User: How does a binder cover a greasy, mostly helical surface while also satisfying the backbone groups and charged side chains around it? The target is a putative PIN-family toxin from a toxin-antitoxin system of unclassified Alphaproteobacteria.

Target sequence: MMRLILDANVIVSSLIKPEGIPGVILREILFNNSHTLLLSEKIVNELRRVLRYPKVRKYISLSDDQLDFWVTSLEMIAHDVCPRFQYDPIVLEEPDDDTYIITAIEGKANCIISGDKHLLKLNPYKGLPILKPSDFLKSSH

Starting minibinder, 81 residues: MKFKRRPSRAFLLFRFEFLWEANEFLREMKEEIEKRKEENSEDDDEDEKEEEEKYEKYKDEFDEMFKRFYRAGQRASRRDR

Modelled complex:
Amino acid sequence: MMRLILDANVIVSSLIKPEGIPGVILREILFNNSHTLLLSEKIVNELRRVLRYPKVRKYISLSDDQLDFWVTSLEMIAHDVCPRFQYDPIVLEEPDDDTYIITAIEGKANCIISGDKHLLKLNPYKGLPILKPSDFLKSSH
Amino acid sequence: MKFKRRPSRAFLLFRFEFLWEANEFLREMKEEIEKRKEENSEDDDEDEKEEEEKYEKYKDEFDEMFKRFYRAGQRASRRDR
């Protein structure tokens, strides 16, 4: 049983290119009963923000309501983590990434899956693996 | 004790995957139309316009159907005054 966090760009990539590595990973997490996707309100907000960028929207054929429904469905499938504590800055070069670390701590995640250099640079964070999607897929075999 | 009915995980996964696959299908359809434009001569302009109009009509019908379904489901599950 793996408790997993995906960064917002990995989730967006899974929608844009479902046959790519991010898409394969998200399908495996959601449809494999041995895994749990962790989300928090801040991660969902970041996901919705990224989905609004014109450079992302040009690859999405869903309407705004359909996209909202897709995100809301993901929220209801995932395990909701509600962080309760205040933390000192963690990801100094990109403070918005703190939410992934904080969610992982309070949600007892086994791994963060991210392509973000600032997060990857921290691997392992106090024993918590932070892996690229390709590296995660290799390690799960 | 009585609770509001919650969608099962299986139903949520079906909804999620349906939209995921719909996005992929619509994108592939649009990409195929764009490929034909690059490969076809100017003599095929009328056929290309027809294909684009069919795509837009199909997408509009899909969007309207889903909008009605989505709104109906939301009202049934919320009971606002």

Expert: It needs nonpolar side chains that fit and polar ones that find partners. Here the binder's first helix lies across target Leu26, Leu30, Trp70, Leu74 and Ile77, while its second meets target Ser61, Gln66 and Phe69. The structures are models, and every effect on binding comes from a computed score rather than an experiment.

User: What does Phe66Glu do to the binder?

Expert: Predicted binding is reduced. The second-helix phenylalanine rests against target Gln66 and Phe69, whereas glutamate keeps only Phe69, and binder Phe62 and Asp63 also lose Gln66. A carboxylate is probably a poor partner for an aromatic face. The starting sequence remains the working design, which changes only when a mutant outranks it.

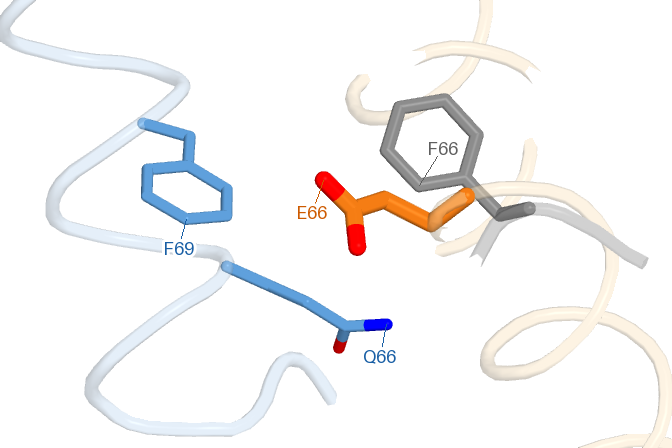
Phe66Glu beside target Gln66 and Phe69, with the old side chain gray, the new one orange and target residues blue. Dashes in these pictures mark polar contacts in a single prediction; the text goes by what most predictions agree on, which may be fewer bonds.

User: And Tyr70His?

Expert: Predicted binding is essentially unchanged. Either ring reaches target Phe69 from the second helix, so tyrosine's particular size and hydroxyl seem unnecessary.

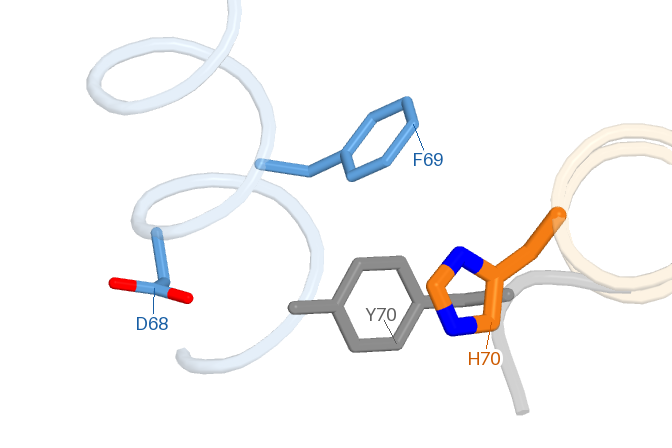
Tyr70His near target Asp68 and Phe69.

User: How does Phe16Leu fare?

Expert: It ranks about level with the working design. In the first helix, leucine retains target Trp70, Ser73, Leu74 and Ile77 but falls short of Leu26 and Leu30. Binder Trp20 picks up target Leu30 and Trp70, which may compensate.

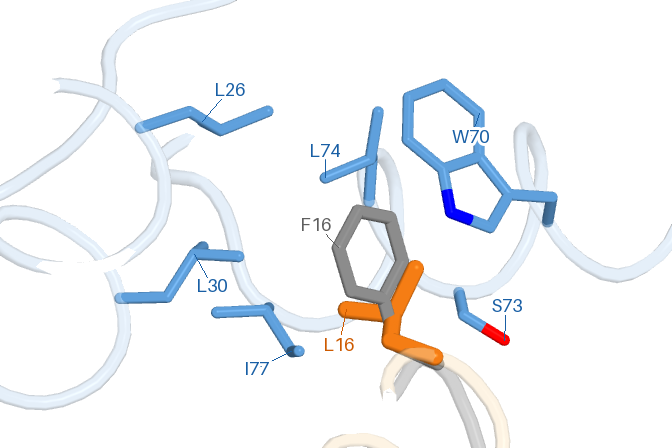
Phe16Leu among target Leu26, Leu30, Trp70, Ser73, Leu74 and Ile77.

User: What about Tyr55Ser?

Expert: This mutant ranks lower. The second-helix tyrosine only grazes target Ser61, and serine makes no lasting contact. Binder Lys59 loses its hydrogen bond to the Ser61 backbone, though binder Arg27 gains one to that residue, and binder Phe66 leaves target Gln66. The cost may be indirect.

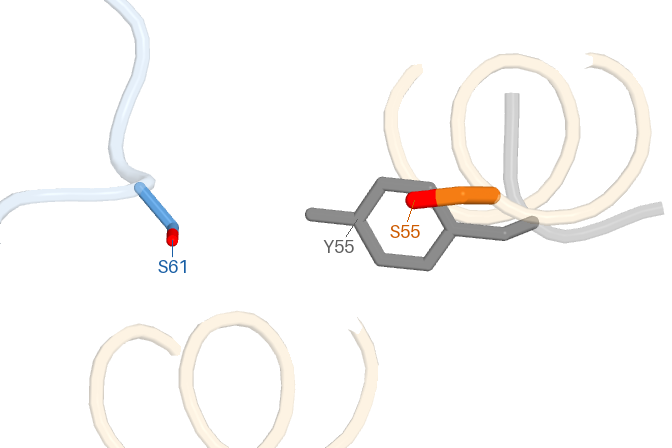
Tyr55Ser beside target Ser61.

User: What happens with Leu12Ile?

Expert: It scores about the same. Isoleucine preserves this first-helix position's nonpolar contact with target Met76 and Ile77 and adds Ser73, while binder Arg15 loses its hydrogen bond to that serine. Either isomer appears to fit.

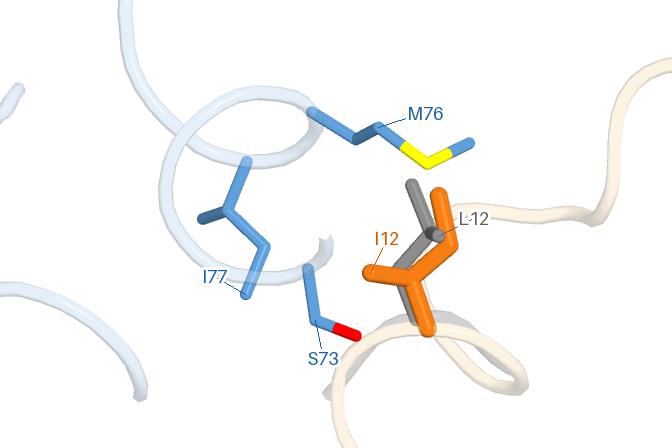
Leu12Ile with target Ser73, Met76 and Ile77.

User: And Leu13Asn?

Expert: It is far inferior by the score. Leucine, on the first helix, nestles against target Leu30, Phe31 and Ile77. The mutant cannot be placed reliably, so its contacts are unknown, but burying a polar amide among those hydrocarbon side chains is plausibly costly.

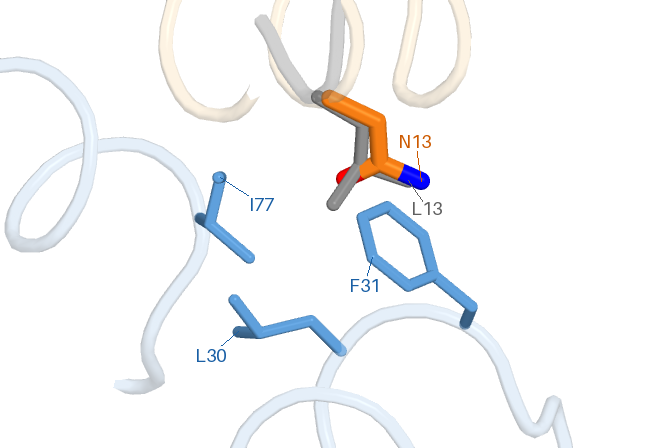
Leu13Asn with target Leu30, Phe31 and Ile77.

User: How does Tyr55Lys compare?

Expert: It scores below the working design. Like serine, lysine gives up the faint touch on target Ser61, and binder Lys59 again loses its hydrogen bond there. The ring may help position its neighbours, although the direct contacts explain little.

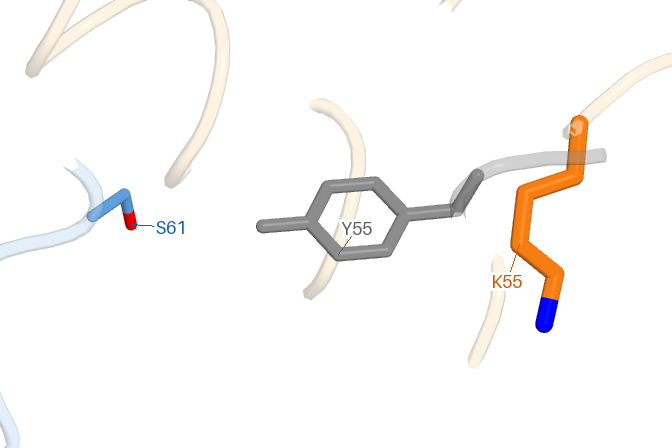
Tyr55Lys near target Ser61.

User: What does Phe16Tyr do?

Expert: It is predicted to impair binding severely. Tyrosine keeps target Leu30, Trp70 and Leu74 but loses Leu26, Ser73 and Ile77, and binder Trp20 loses packing against target Ser14 and Leu26. Since leucine is tolerated, the likely trouble is an added hydroxyl in a tight, nonpolar space.

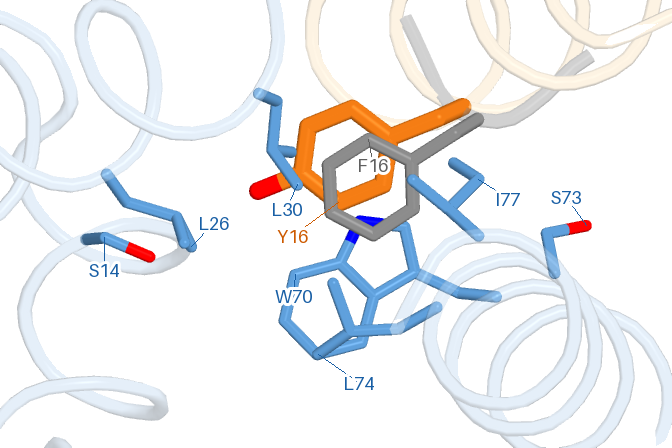
Phe16Tyr among target Ser14, Leu26, Leu30, Trp70 and Leu74.

User: And Phe62Tyr?

Expert: Predicted binding is improved, and this mutant becomes the working design. The contacts do not explain why: the second-helix phenylalanine leans on target Gln66, while tyrosine hardly reaches it. Binder Lys59 also loses its bond to target Ser61, so that loss alone is unlikely to account for the results at binder position 55.

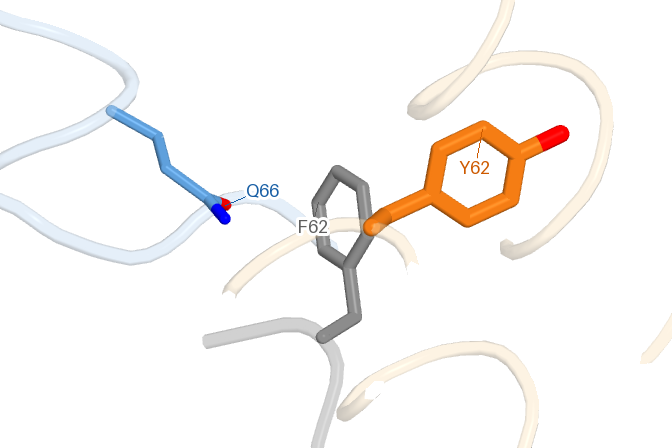
Phe62Tyr beside target Gln66.

User: With Tyr62 in place, what about Glu24Lys?

Expert: The ranking hardly moves. Both side chains touch target Pro18 from the first helix. Lysine removes a like-charge pairing with target Glu19, and binder Glu21 gains a salt bridge to target Arg27, but water may screen these charges too well for either to matter.

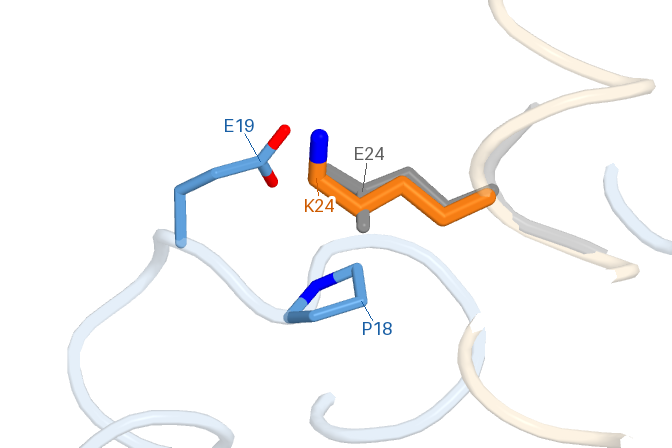
Glu24Lys near target Pro18 and Glu19.

User: How does Asp63Ser fare?

Expert: It ranks lower. Aspartate on the second helix accepts a hydrogen bond from target Gln66, which the shorter serine merely brushes. Binder Phe66 also loses target Asp65, and binder Glu28 approaches the like-charged target Glu19. New hydrogen bonds from binder Arg6 and Tyr55 apparently fail to compensate.

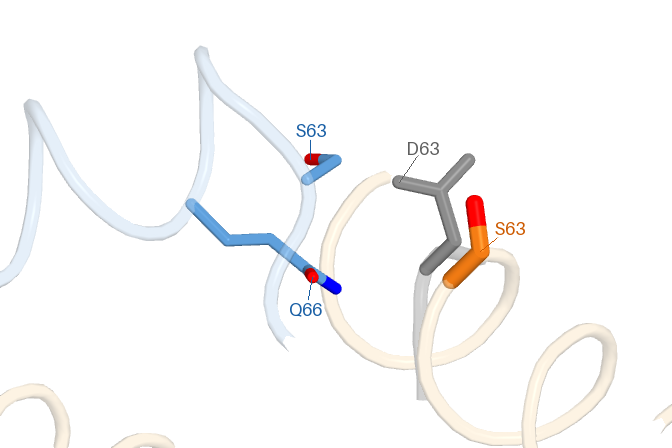
Asp63Ser with target Ser63 and Gln66.

User: What happens with Phe16Val?

Expert: Predicted binding stays about the same. Valine holds target Trp70, Ser73 and Leu74 while giving up Leu26, Leu30 and Ile77, and binder Leu12 and Arg15 settle against target Ser73. As with leucine, nonpolar character seems to matter more than filling the whole space.

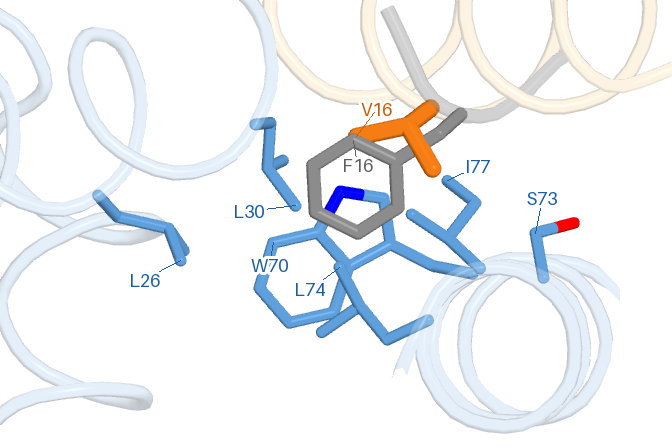
Phe16Val among target Leu26, Leu30, Trp70, Ser73, Leu74 and Ile77.

User: And Asn23Val?

Expert: It scores far below the working design. The first-helix asparagine hydrogen-bonds to the backbone of target Leu15 and Ser61 and lies against Leu15 and Leu62. No trustworthy arrangement emerges with valine, whose side chain cannot form those bonds and whose branching may fit poorly.

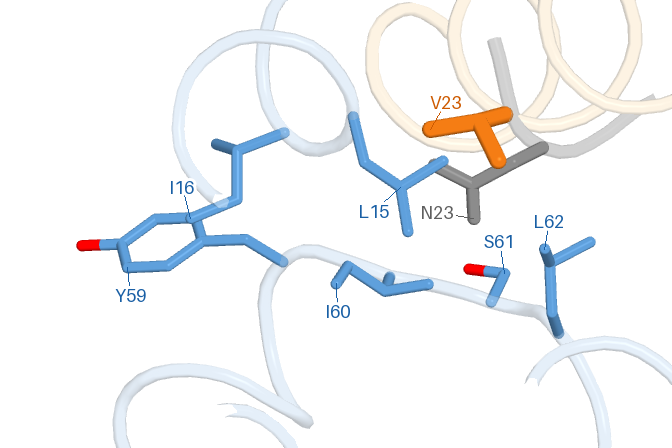
Asn23Val near target Leu15, Ile16, Ser61 and Leu62.

User: What about Asn23Ala?

Expert: It is roughly equivalent by the score. Alanine drops the hydrogen bonds and keeps only target Leu62, while binder Tyr55 gains a bond to target Ser61. Asparagine's bonds thus look dispensable, pointing to shape or weaker helix preference as valine's problem.

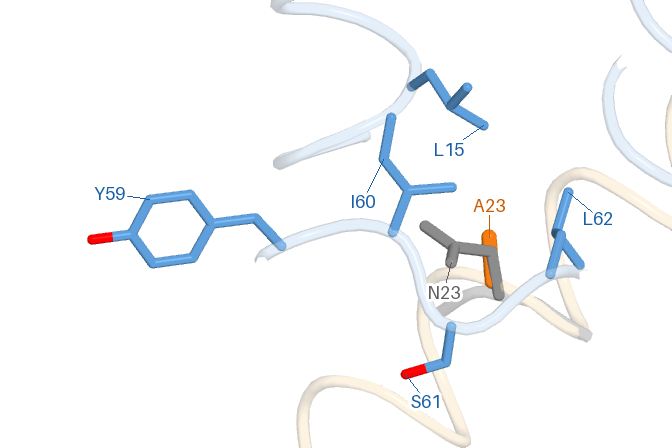
Asn23Ala near target Leu15, Ser61 and Leu62.

User: How does Glu17Tyr compare?

Expert: Predicted binding is effectively unchanged. This first-helix replacement trades a salt bridge with target Arg27 for ring contact with target Arg27 and Phe31, while binder Leu13 loses Phe31. Gains and losses appear to cancel.

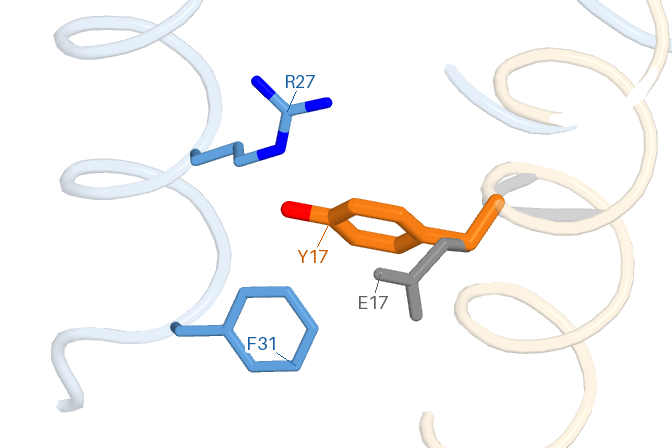
Glu17Tyr beside target Arg27 and Phe31.

User: What does Phe16Tyr do in the design carrying Tyr62?

Expert: Predicted binding is sharply reduced here too. The ring again loses target Leu26, Ser73 and Ile77. Binder Trp20 keeps its contacts this time, strengthening the inference that the hydroxyl itself is poorly accommodated.

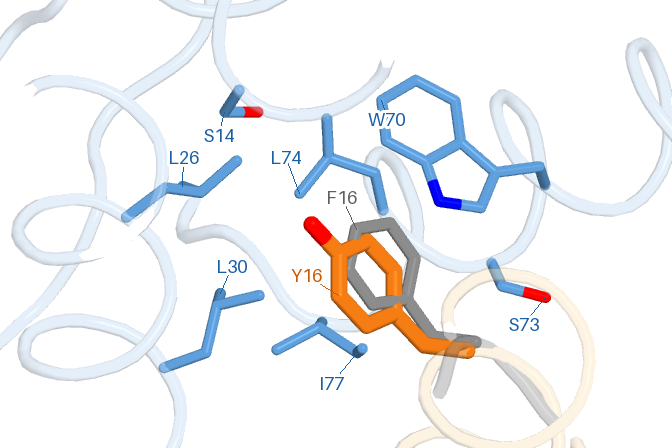
Phe16Tyr with target Leu26, Leu30, Trp70, Ser73, Leu74 and Ile77.

User: And Arg9Ala?

Expert: It is inferior by the score. Arginine, early in the first helix, donates a hydrogen bond to the backbone of target Leu30, whereas alanine has no stable contact. Binder Arg6 gains a bond to the backbone of target Met76, seemingly too little to make up for the lost donor.

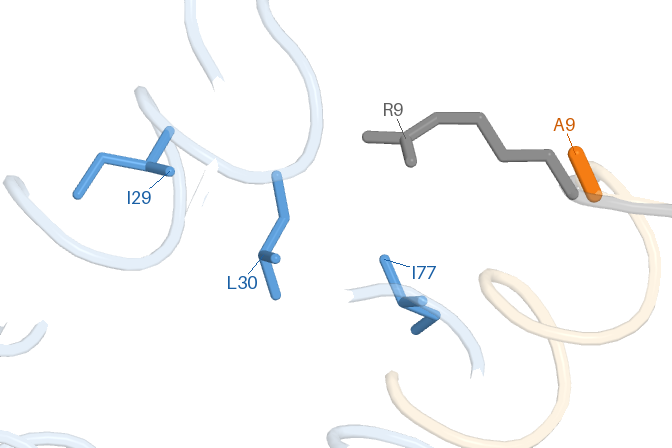
Arg9Ala near target Ile29, Leu30 and Ile77.

User: How does Asn23His fare?

Expert: It ranks far lower. Histidine preserves asparagine's hydrogen bonds and adds packing with target Ile60 and Ser61, while binder Leu19 loses target Leu62. These contacts do not readily explain so large a drop, but crowding would fit with alanine being tolerated and valine not.

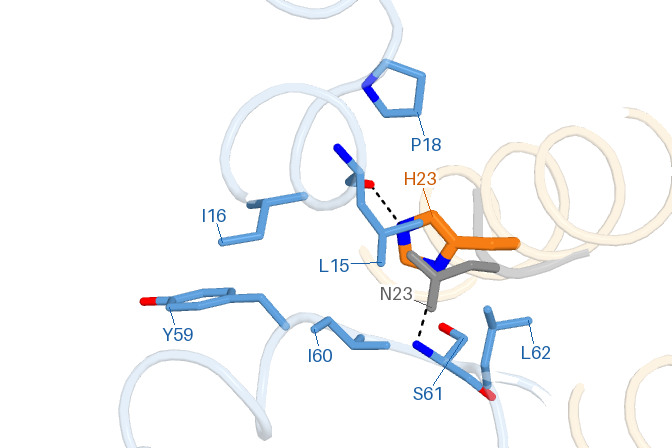
Asn23His among target Leu15, Ile60, Ser61 and Leu62.

User: What about Arg6Tyr?

Expert: It is predicted to improve binding and is carried into the working design. Arginine, in the loop before the first helix, has no persistent target partner, whereas tyrosine lies against target Met76, and methionine generally pairs well with aromatic rings. Other gains may contribute: binder Tyr55 hydrogen-bonds to target Ser61, and binder Arg71 touches target Phe69 and forms a salt bridge with target Asp65.

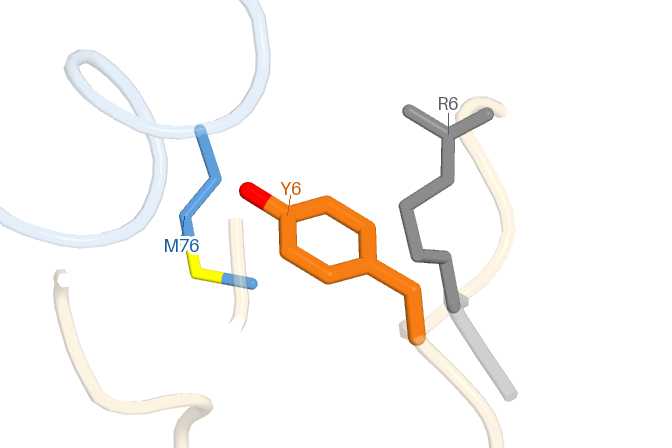
Arg6Tyr beside target Met76.

User: Which design ranks highest overall?

Expert: Arg6Tyr/Phe62Tyr, which scores far above the start and has a confidently predicted interface.

Its sequence: MKFKRYPSRAFLLFRFEFLWEANEFLREMKEEIEKRKEENSEDDDEDEKEEEEKYEKYKDEYDEMFKRFYRAGQRASRRDR

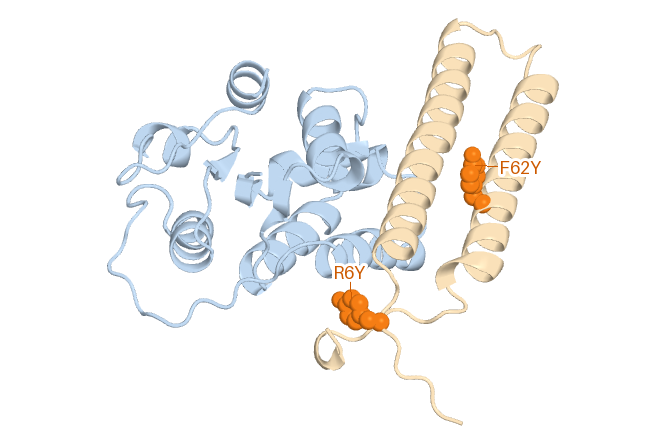
The whole complex, with the target pale blue, the binder pale orange and the Arg6Tyr/Phe62Tyr side chains as orange spheres.

User: What does this target want from a binder?

Expert: The predictions favor a nonpolar first-helix face: leucine at binder position 13, leucine or isoleucine at 12, and phenylalanine, leucine or valine at 16. Position 23 suits asparagine or alanine. Binder Leu19 and Trp20 also make broad contact, although no replacement tests them.

Around that core, the predictions favor the binder's hydrogen-bonding Arg9 and Asp63, its Phe66 against target Phe69, and its Tyr6 against target Met76. Tyrosines at binder positions 55 and 62 are preferred for less evident reasons. Arginines near the binder's C-terminus form modelled salt bridges with the target, but their contribution is not isolated.

The replacements at binder positions 17, 24 and 70 make little computed difference. What the predictions most disfavor is added polarity in the core, as with asparagine at 13 or tyrosine at 16, and a beta-branched or bulky side chain at 23, as with valine or histidine.